# Shaping a minibinder against a bacterial nuclease-like protein

A phenylalanine on a β-strand lay at the heart of this site, with a helix on one side and a glycine-rich loop on the other. It belonged to a putative restriction endonuclease domain-containing protein from Pseudomonadota, the target of a 79-residue helical minibinder.

Target sequence: MRWAELCNDPLLRDLPGKVELNAYGVIEMSPASNRHGINQMAIGRALAEQLPDGTAMVECSIATSEGVRVPDVAWASADFMACHGDVTPYPAAPEICVEVRSPSNTDAEMVFKTRLFLEAGAVEVWIVSEAGVWHVFDHGGPRPNTRYGVRLPMSIPG

Starting binder: NKSEELTELLRRGFFPAMKAKSPEVKALLDAYLEVRMQSDDGWNSPEAKARRTAIFEKLAEVNPKHAAEYREVIEALKQ

Co-folded model of the target and the binder:
């Protein structure tokens, strides 16, 4: 199945929760807790307030080598938005892609999405757990902190 | 600055490996990222350094185009 077909299908477009397509065009669904939504909004607000020269967004769709993937939160530069703004799915990842990790997510799931977003062009990928663990990755692998100068209300592991 | 030098070494080796089509190389990259997620109290603990070293040793073997970069990272981890 292609992303455009999913978005326009009367039976599928209203599926509950976050929807993705894998490399085989198979639908993957990730229903979220209310804690997840609170954390997602808090991160989006921090990005919008602290990086005002770009665009913070939630649940944008990104074409990757392993299907269409959807980060929980993203931030895109003005240049990115000028090139891609209203395109669905984006042909490249925004500069910052954020996954809010729930207790049910495995390390393997988080690492897989991290690699895909970096491969798709993200400058940084953040994995932020509900317990306040914040991991930052870039094209050199793990970093101790973000280069964007953003502060989150959560703890950052050292 | 040793931290910046190590980061730059990693970028030269890590990023090209990320684009590899080999399942084995991809698994090693994923294992490397998992070390960060599983390393309580320190990315630079002796245990974490040993796991990172083992991964880069395997990367040098299975992705020899970038073996020189991987071996420099291994040497930096001994410091």

Nothing here was measured: the structures were predicted, and each change in binding was a computed assessment of the modelled interface. Every trial edited the best design so far, called the parent. Residues belong to the binder unless marked as the target's.

## Trial 1: M37->G/Q38->M

In helix 2, M37 nestled among target D107, M110, V111, I127, H135 and F137, while Q38 hydrogen-bonded to target D107. The pair was computed to be strongly unfavorable, leaving no reliable binding pose. Glycine probably emptied a largely nonpolar pocket, although the loss of glutamine's amide may also have mattered.

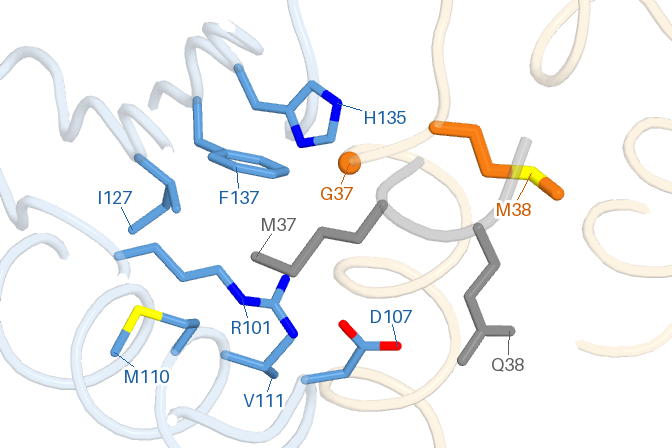
M37->G/Q38->M, overlaid on the parent's pose near target D107, I127 and F137, with old side chains gray, new ones orange and target residues blue. Each close-up shows one of several predicted models, with close polar atoms joined by dashes; the text counts only contacts that most of the models share.

## Trial 2: R36->E/M37->D

R36 lay across target H135, F137 and P142, next to the M37 pocket. Making both positions acidic brought a large predicted loss, and the binder could not be placed with confidence. Carboxylates are costly to bury, and probably suited this greasy surface poorly.

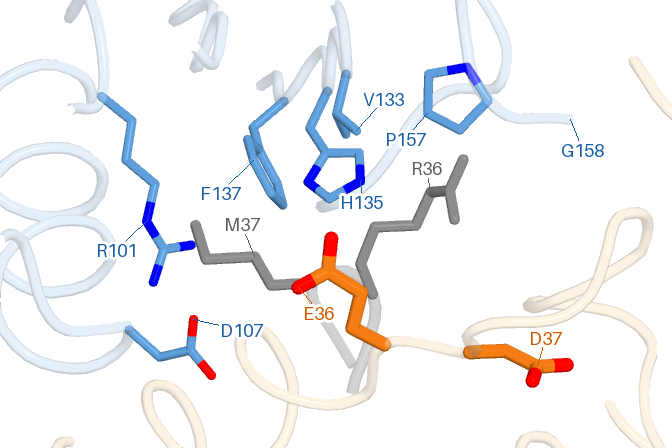
R36->E/M37->D, overlaid on the parent's pose near target D107, H135 and F137.

## Trial 3: R36->L

Leucine alone replaced the arginine covering target H135, F137 and P142. The predicted loss was large, with no dependable pose. Hydrophobicity was evidently not enough; leucine may have lacked the reach or flat face to cover these rings.

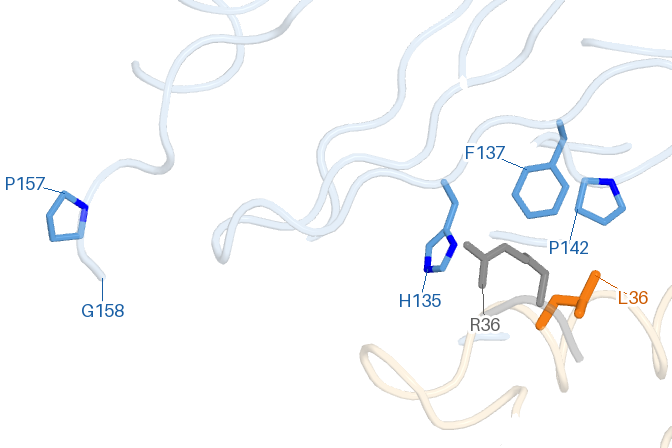
R36->L beside target H135, F137 and P142.

## Trial 4: R11->L/F14->H/F15->N

From helix 1, R11 formed a salt bridge with target D138, F14 rested along target H139, G140 and G141, and F15 met target H139. The set was computed to be highly unfavorable, and the pose became uncertain. Removing a charge pair and two phenyl rings together plausibly loosened the hold on this loop.

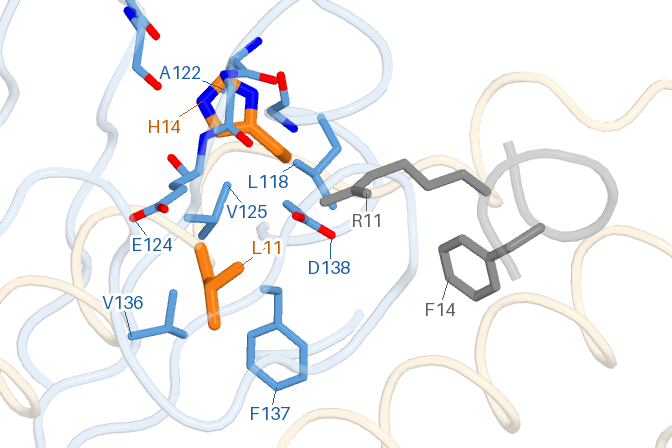
R11->L/F14->H, overlaid on the parent's pose near target L118, F137 and D138.

## Trial 5: E34->R/M37->R/Q38->K

All three helix 2 residues touched target D107, and E34 and M37 also reached target V111. A large predicted loss followed, without a credible pose. Positive charges might have complemented the aspartate, but arginine was probably a poor occupant of the methionine's pocket.

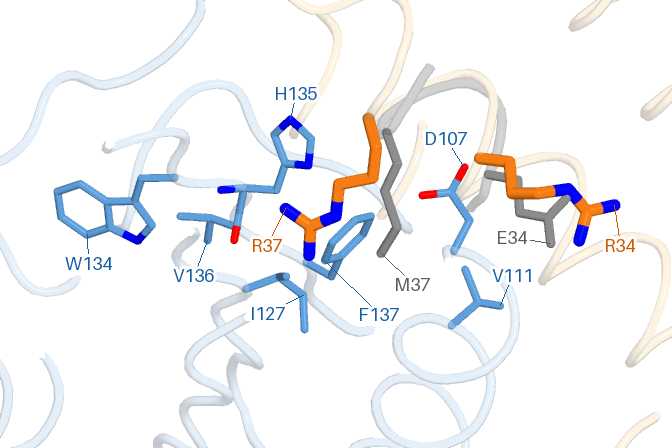
E34->R/M37->R, overlaid on the parent's pose near target D107, V111 and F137.

## Trial 6: L33->I

L33, in helix 2, sat against target V111, T114 and F137. Its isomer was computed to be strongly unfavorable and gave no trustworthy complex. Isoleucine branches nearer the backbone and favors helices less, so shape probably mattered here.

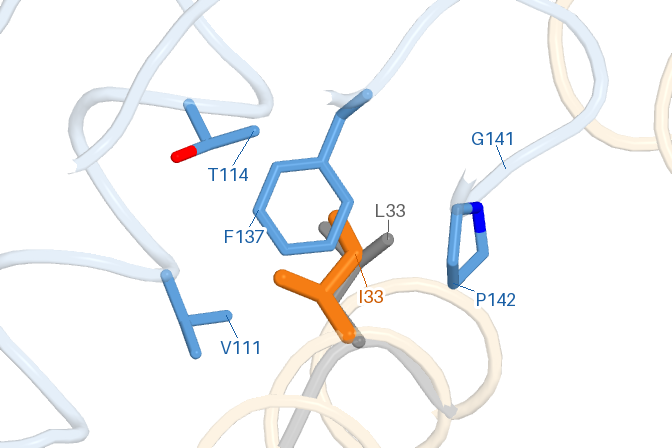
L33->I beside target V111, T114 and F137.

## Trial 7: Q38->R/G42->S/W43->F

Q38 hydrogen-bonded to target D107. In the following loop, G42 had no steady partner and W43 leaned on target P142. The outcome was a large predicted loss and an unresolved pose. A lost hydrogen bond, a stiffer loop or a smaller ring could each have contributed.

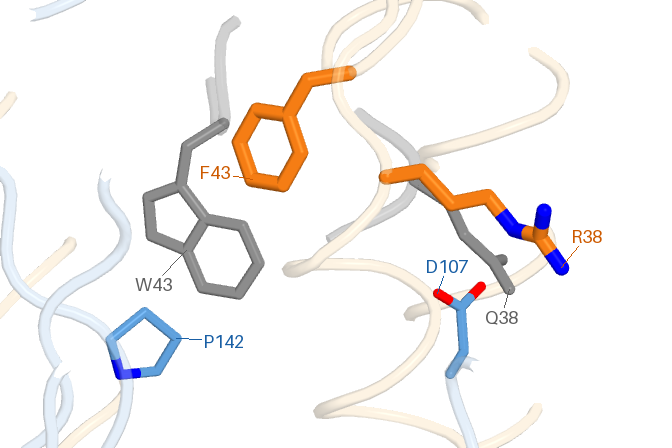
Q38->R/W43->F with target D107 and P142.

## Trial 8: F14->W/E34->D/R36->P

F14 lined the target's H139–G141 loop, E34 met target D107 and V111, and R36 spanned target H135, F137 and P142. The combination was computed to be very unfavorable, with no settled pose. Proline, which disrupts helical hydrogen bonding, was the likeliest cause, though it was not tested alone.

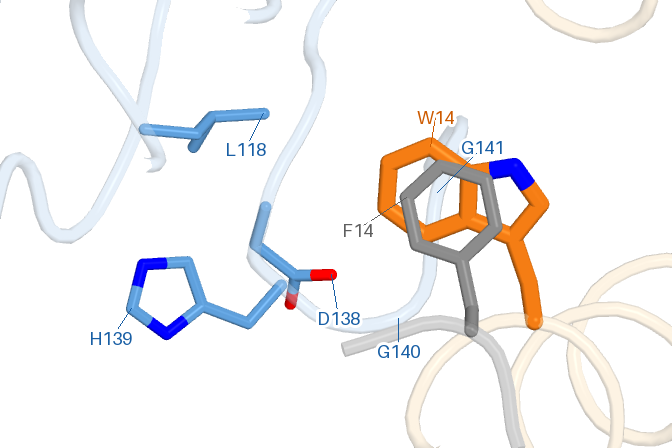
F14->W beside target H139, G140 and G141.

## Trial 9: F14->Y/D30->E

F14 lay along target H139–G141, while D30, in helix 2, touched target V111 and formed a salt bridge with target R115. These conservative edits produced a large predicted loss and no reliable pose. Either the added hydroxyl or the longer acid may have spoiled a close fit.

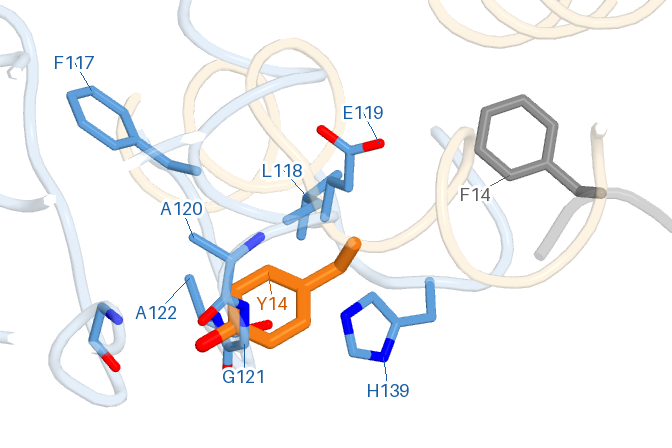
F14->Y, overlaid on the parent's pose near target L118, E119 and H139.

## Trial 10: T7->S/K26->D/R52->K

T7 grazed target G140, K26 lay against the like-charged target R115, and R52, in helix 3, had no steady partner. The predicted loss was again large, and the pose uncertain. Charge alone would have favored aspartate beside the arginine, so the contacts offered no clear explanation.

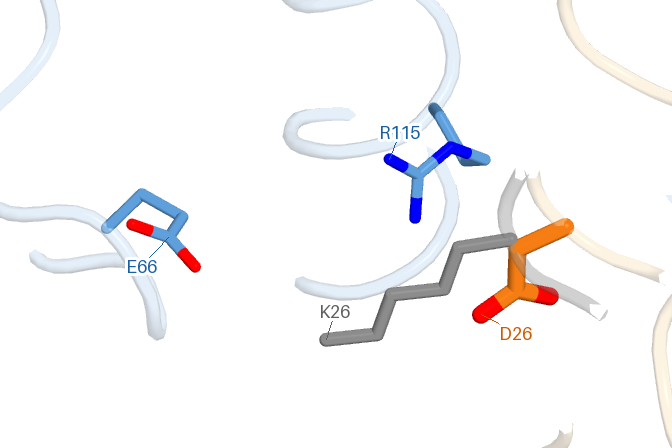
K26->D with target E66 and R115.

## Trial 11: F15->A/E34->L

F15 rested on target H139, and E34 on target D107 and V111. The pair was computed to be favorable and became the parent. A15 only brushed the histidine, L34 lay against target D107, and K26 gained a salt bridge with target E119, while L10 eased away from target G140. Removing an acid from beside the aspartate may have relieved repulsion, but neither edit was isolated.

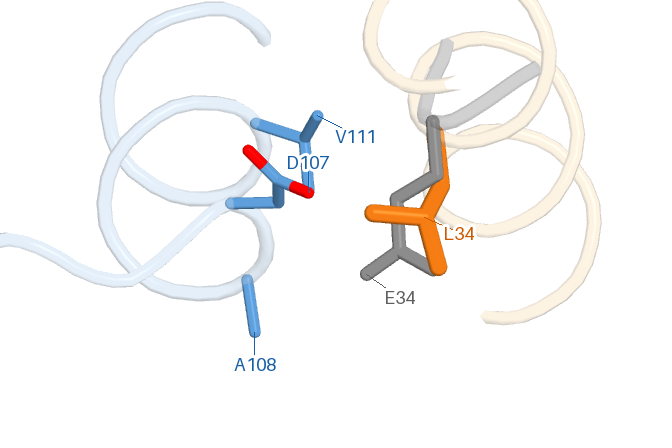
E34->L beside target D107, A108 and V111.

## Trial 12: A15->S

A15 made only glancing contact with target H139. Serine gave a predicted loss, so alanine stayed. S15 did hydrogen-bond to the backbone of target H139, but K26 lost its packing against target R115. The new bond may not have repaid serine's desolvation and weaker helix preference.

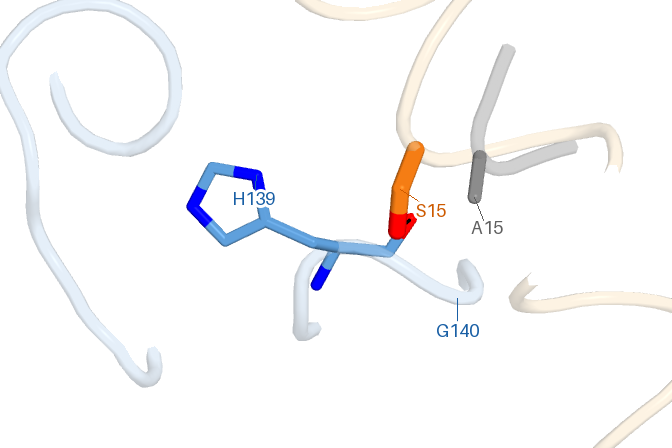
A15->S beside target H139 and G140.

## Trial 13: L10->A/D40->E/H66->Y

In this parent, L10 skimmed target G140, the loop residue D40 hydrogen-bonded to target H135, and H66 had no steady target contact. Together the edits yielded a predicted gain and were carried forward. A10 and Y66 had no lasting partners, and E40 gave up the hydrogen bond, just grazing target V133. R11, however, gained a hydrogen bond to the backbone of target P142, which may explain the gain.

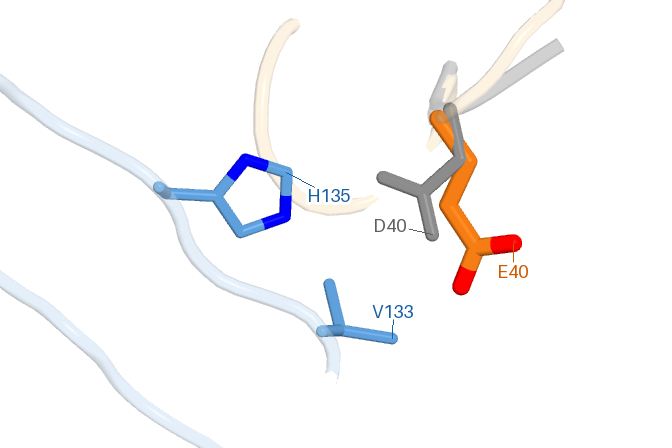
D40->E near target V133 and H135.

## Trial 14: R36->Y

R36 now lay against target F137 and P142. Tyrosine was computed to be favorable and joined the parent. Y36 covered both residues and target H135, and M37 regained contact with target D107 and H135. These changes apparently outweighed contacts lost by Y32, L33 and L34 with target P142, T114 and V111, respectively. Like arginine, and unlike the leucine tried on the starting design, tyrosine offered a long side chain with a flat face, which probably suited these rings.

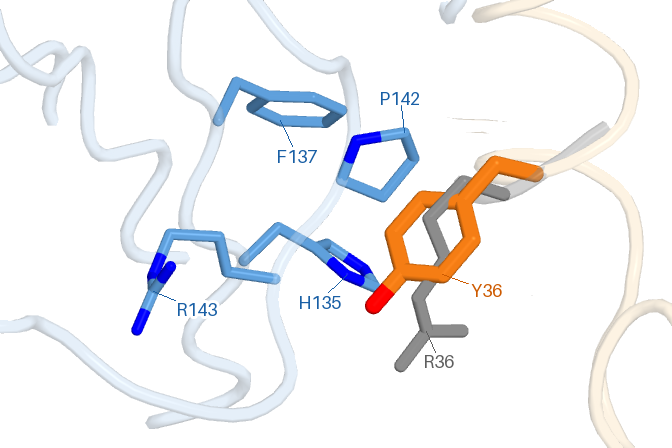
R36->Y beside target H135, F137 and P142.

## Trial 15: T53->I

T53, in helix 3, had no steady contact with the target. The edit registered a predicted loss and was dropped. I53 also stayed clear, but M37 exchanged target I127 for target M110, and L34 regained target V111. Any effect was presumably indirect.

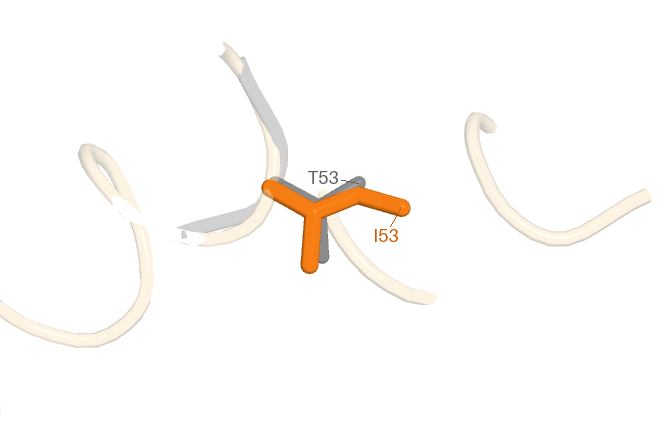
T53->I, with no target residue close enough to draw.

## Trial 16: F14->Y/D30->G/Q38->E

F14 still lined target H139–G141, D30 paired with target R115, and Q38 lightly touched target D107. The set was computed to be strongly unfavorable, and no convincing pose remained. Glycine removed the acid needed for the salt bridge, and glutamate may have repelled the target's aspartate. Tyrosine at 14 had now appeared in two predicted losses, though never alone.

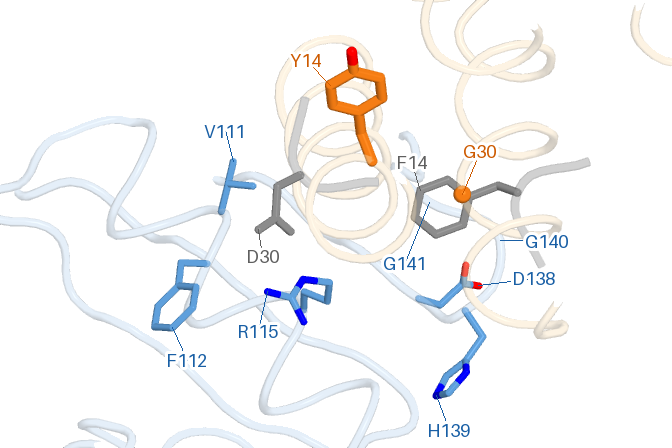
F14->Y/D30->G, overlaid on the parent's pose near target R115, H139 and G140.

## Trial 17: E5->A/P16->L/A54->E

E5 and P16, in helix 1, and A54, in helix 3, all lacked steady target contacts. The result was a predicted gain, and the edits were kept. None of the new residues engaged the target either, so contacts did not explain it. Replacing proline may have steadied helix 1, but that edit was not isolated.

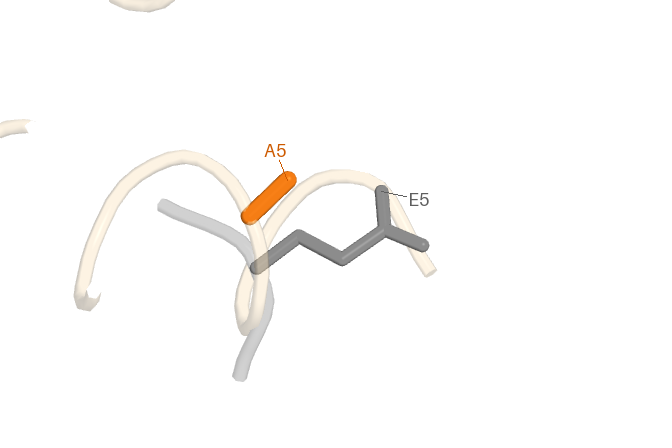
E5->A, with no target residue close enough to draw.

## The resulting design

Trial 17 gave the best design overall, with a confidently modelled interface and a large predicted gain over the start. It carried E5->A/L10->A/F15->A/P16->L/E34->L/R36->Y/D40->E/A54->E/H66->Y.

Final binder: NKSEALTELARRGFALAMKAKSPEVKALLDAYLLVYMQSEDGWNSPEAKARRTEIFEKLAEVNPKYAAEYREVIEALKQ

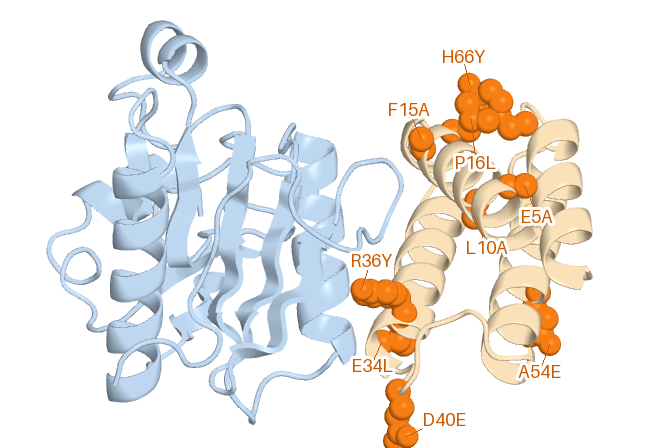
The final complex, with the target pale blue, the binder pale orange and side chains that differ from the start shown as orange spheres.

## What this target wants

The predictions favored a close nonpolar fit around target F137, made by leucine at 33, tyrosine at 36 and methionine at 37, with W43 against target P142. Single edits gave the clearest evidence: leucine over isoleucine at 33, and tyrosine over arginine over leucine at 36.

Along the target's loop, the favored design kept F14 against H139–G141 and R11 paired with target D138. Along the target's helix, D30 and K26 formed salt bridges with target R115 and E119, M18 met target L118, and leucine replaced the acid at 34, beside target D107. Position 15 needed no large ring, and alanine was preferred to serine there.

The predictions disfavored variants with glycine or a charge at 37, an acid or proline at 36, or replacements for R11, F14, K26, D30, Q38 or W43. All of these came in combinations, so they marked risks rather than individual requirements.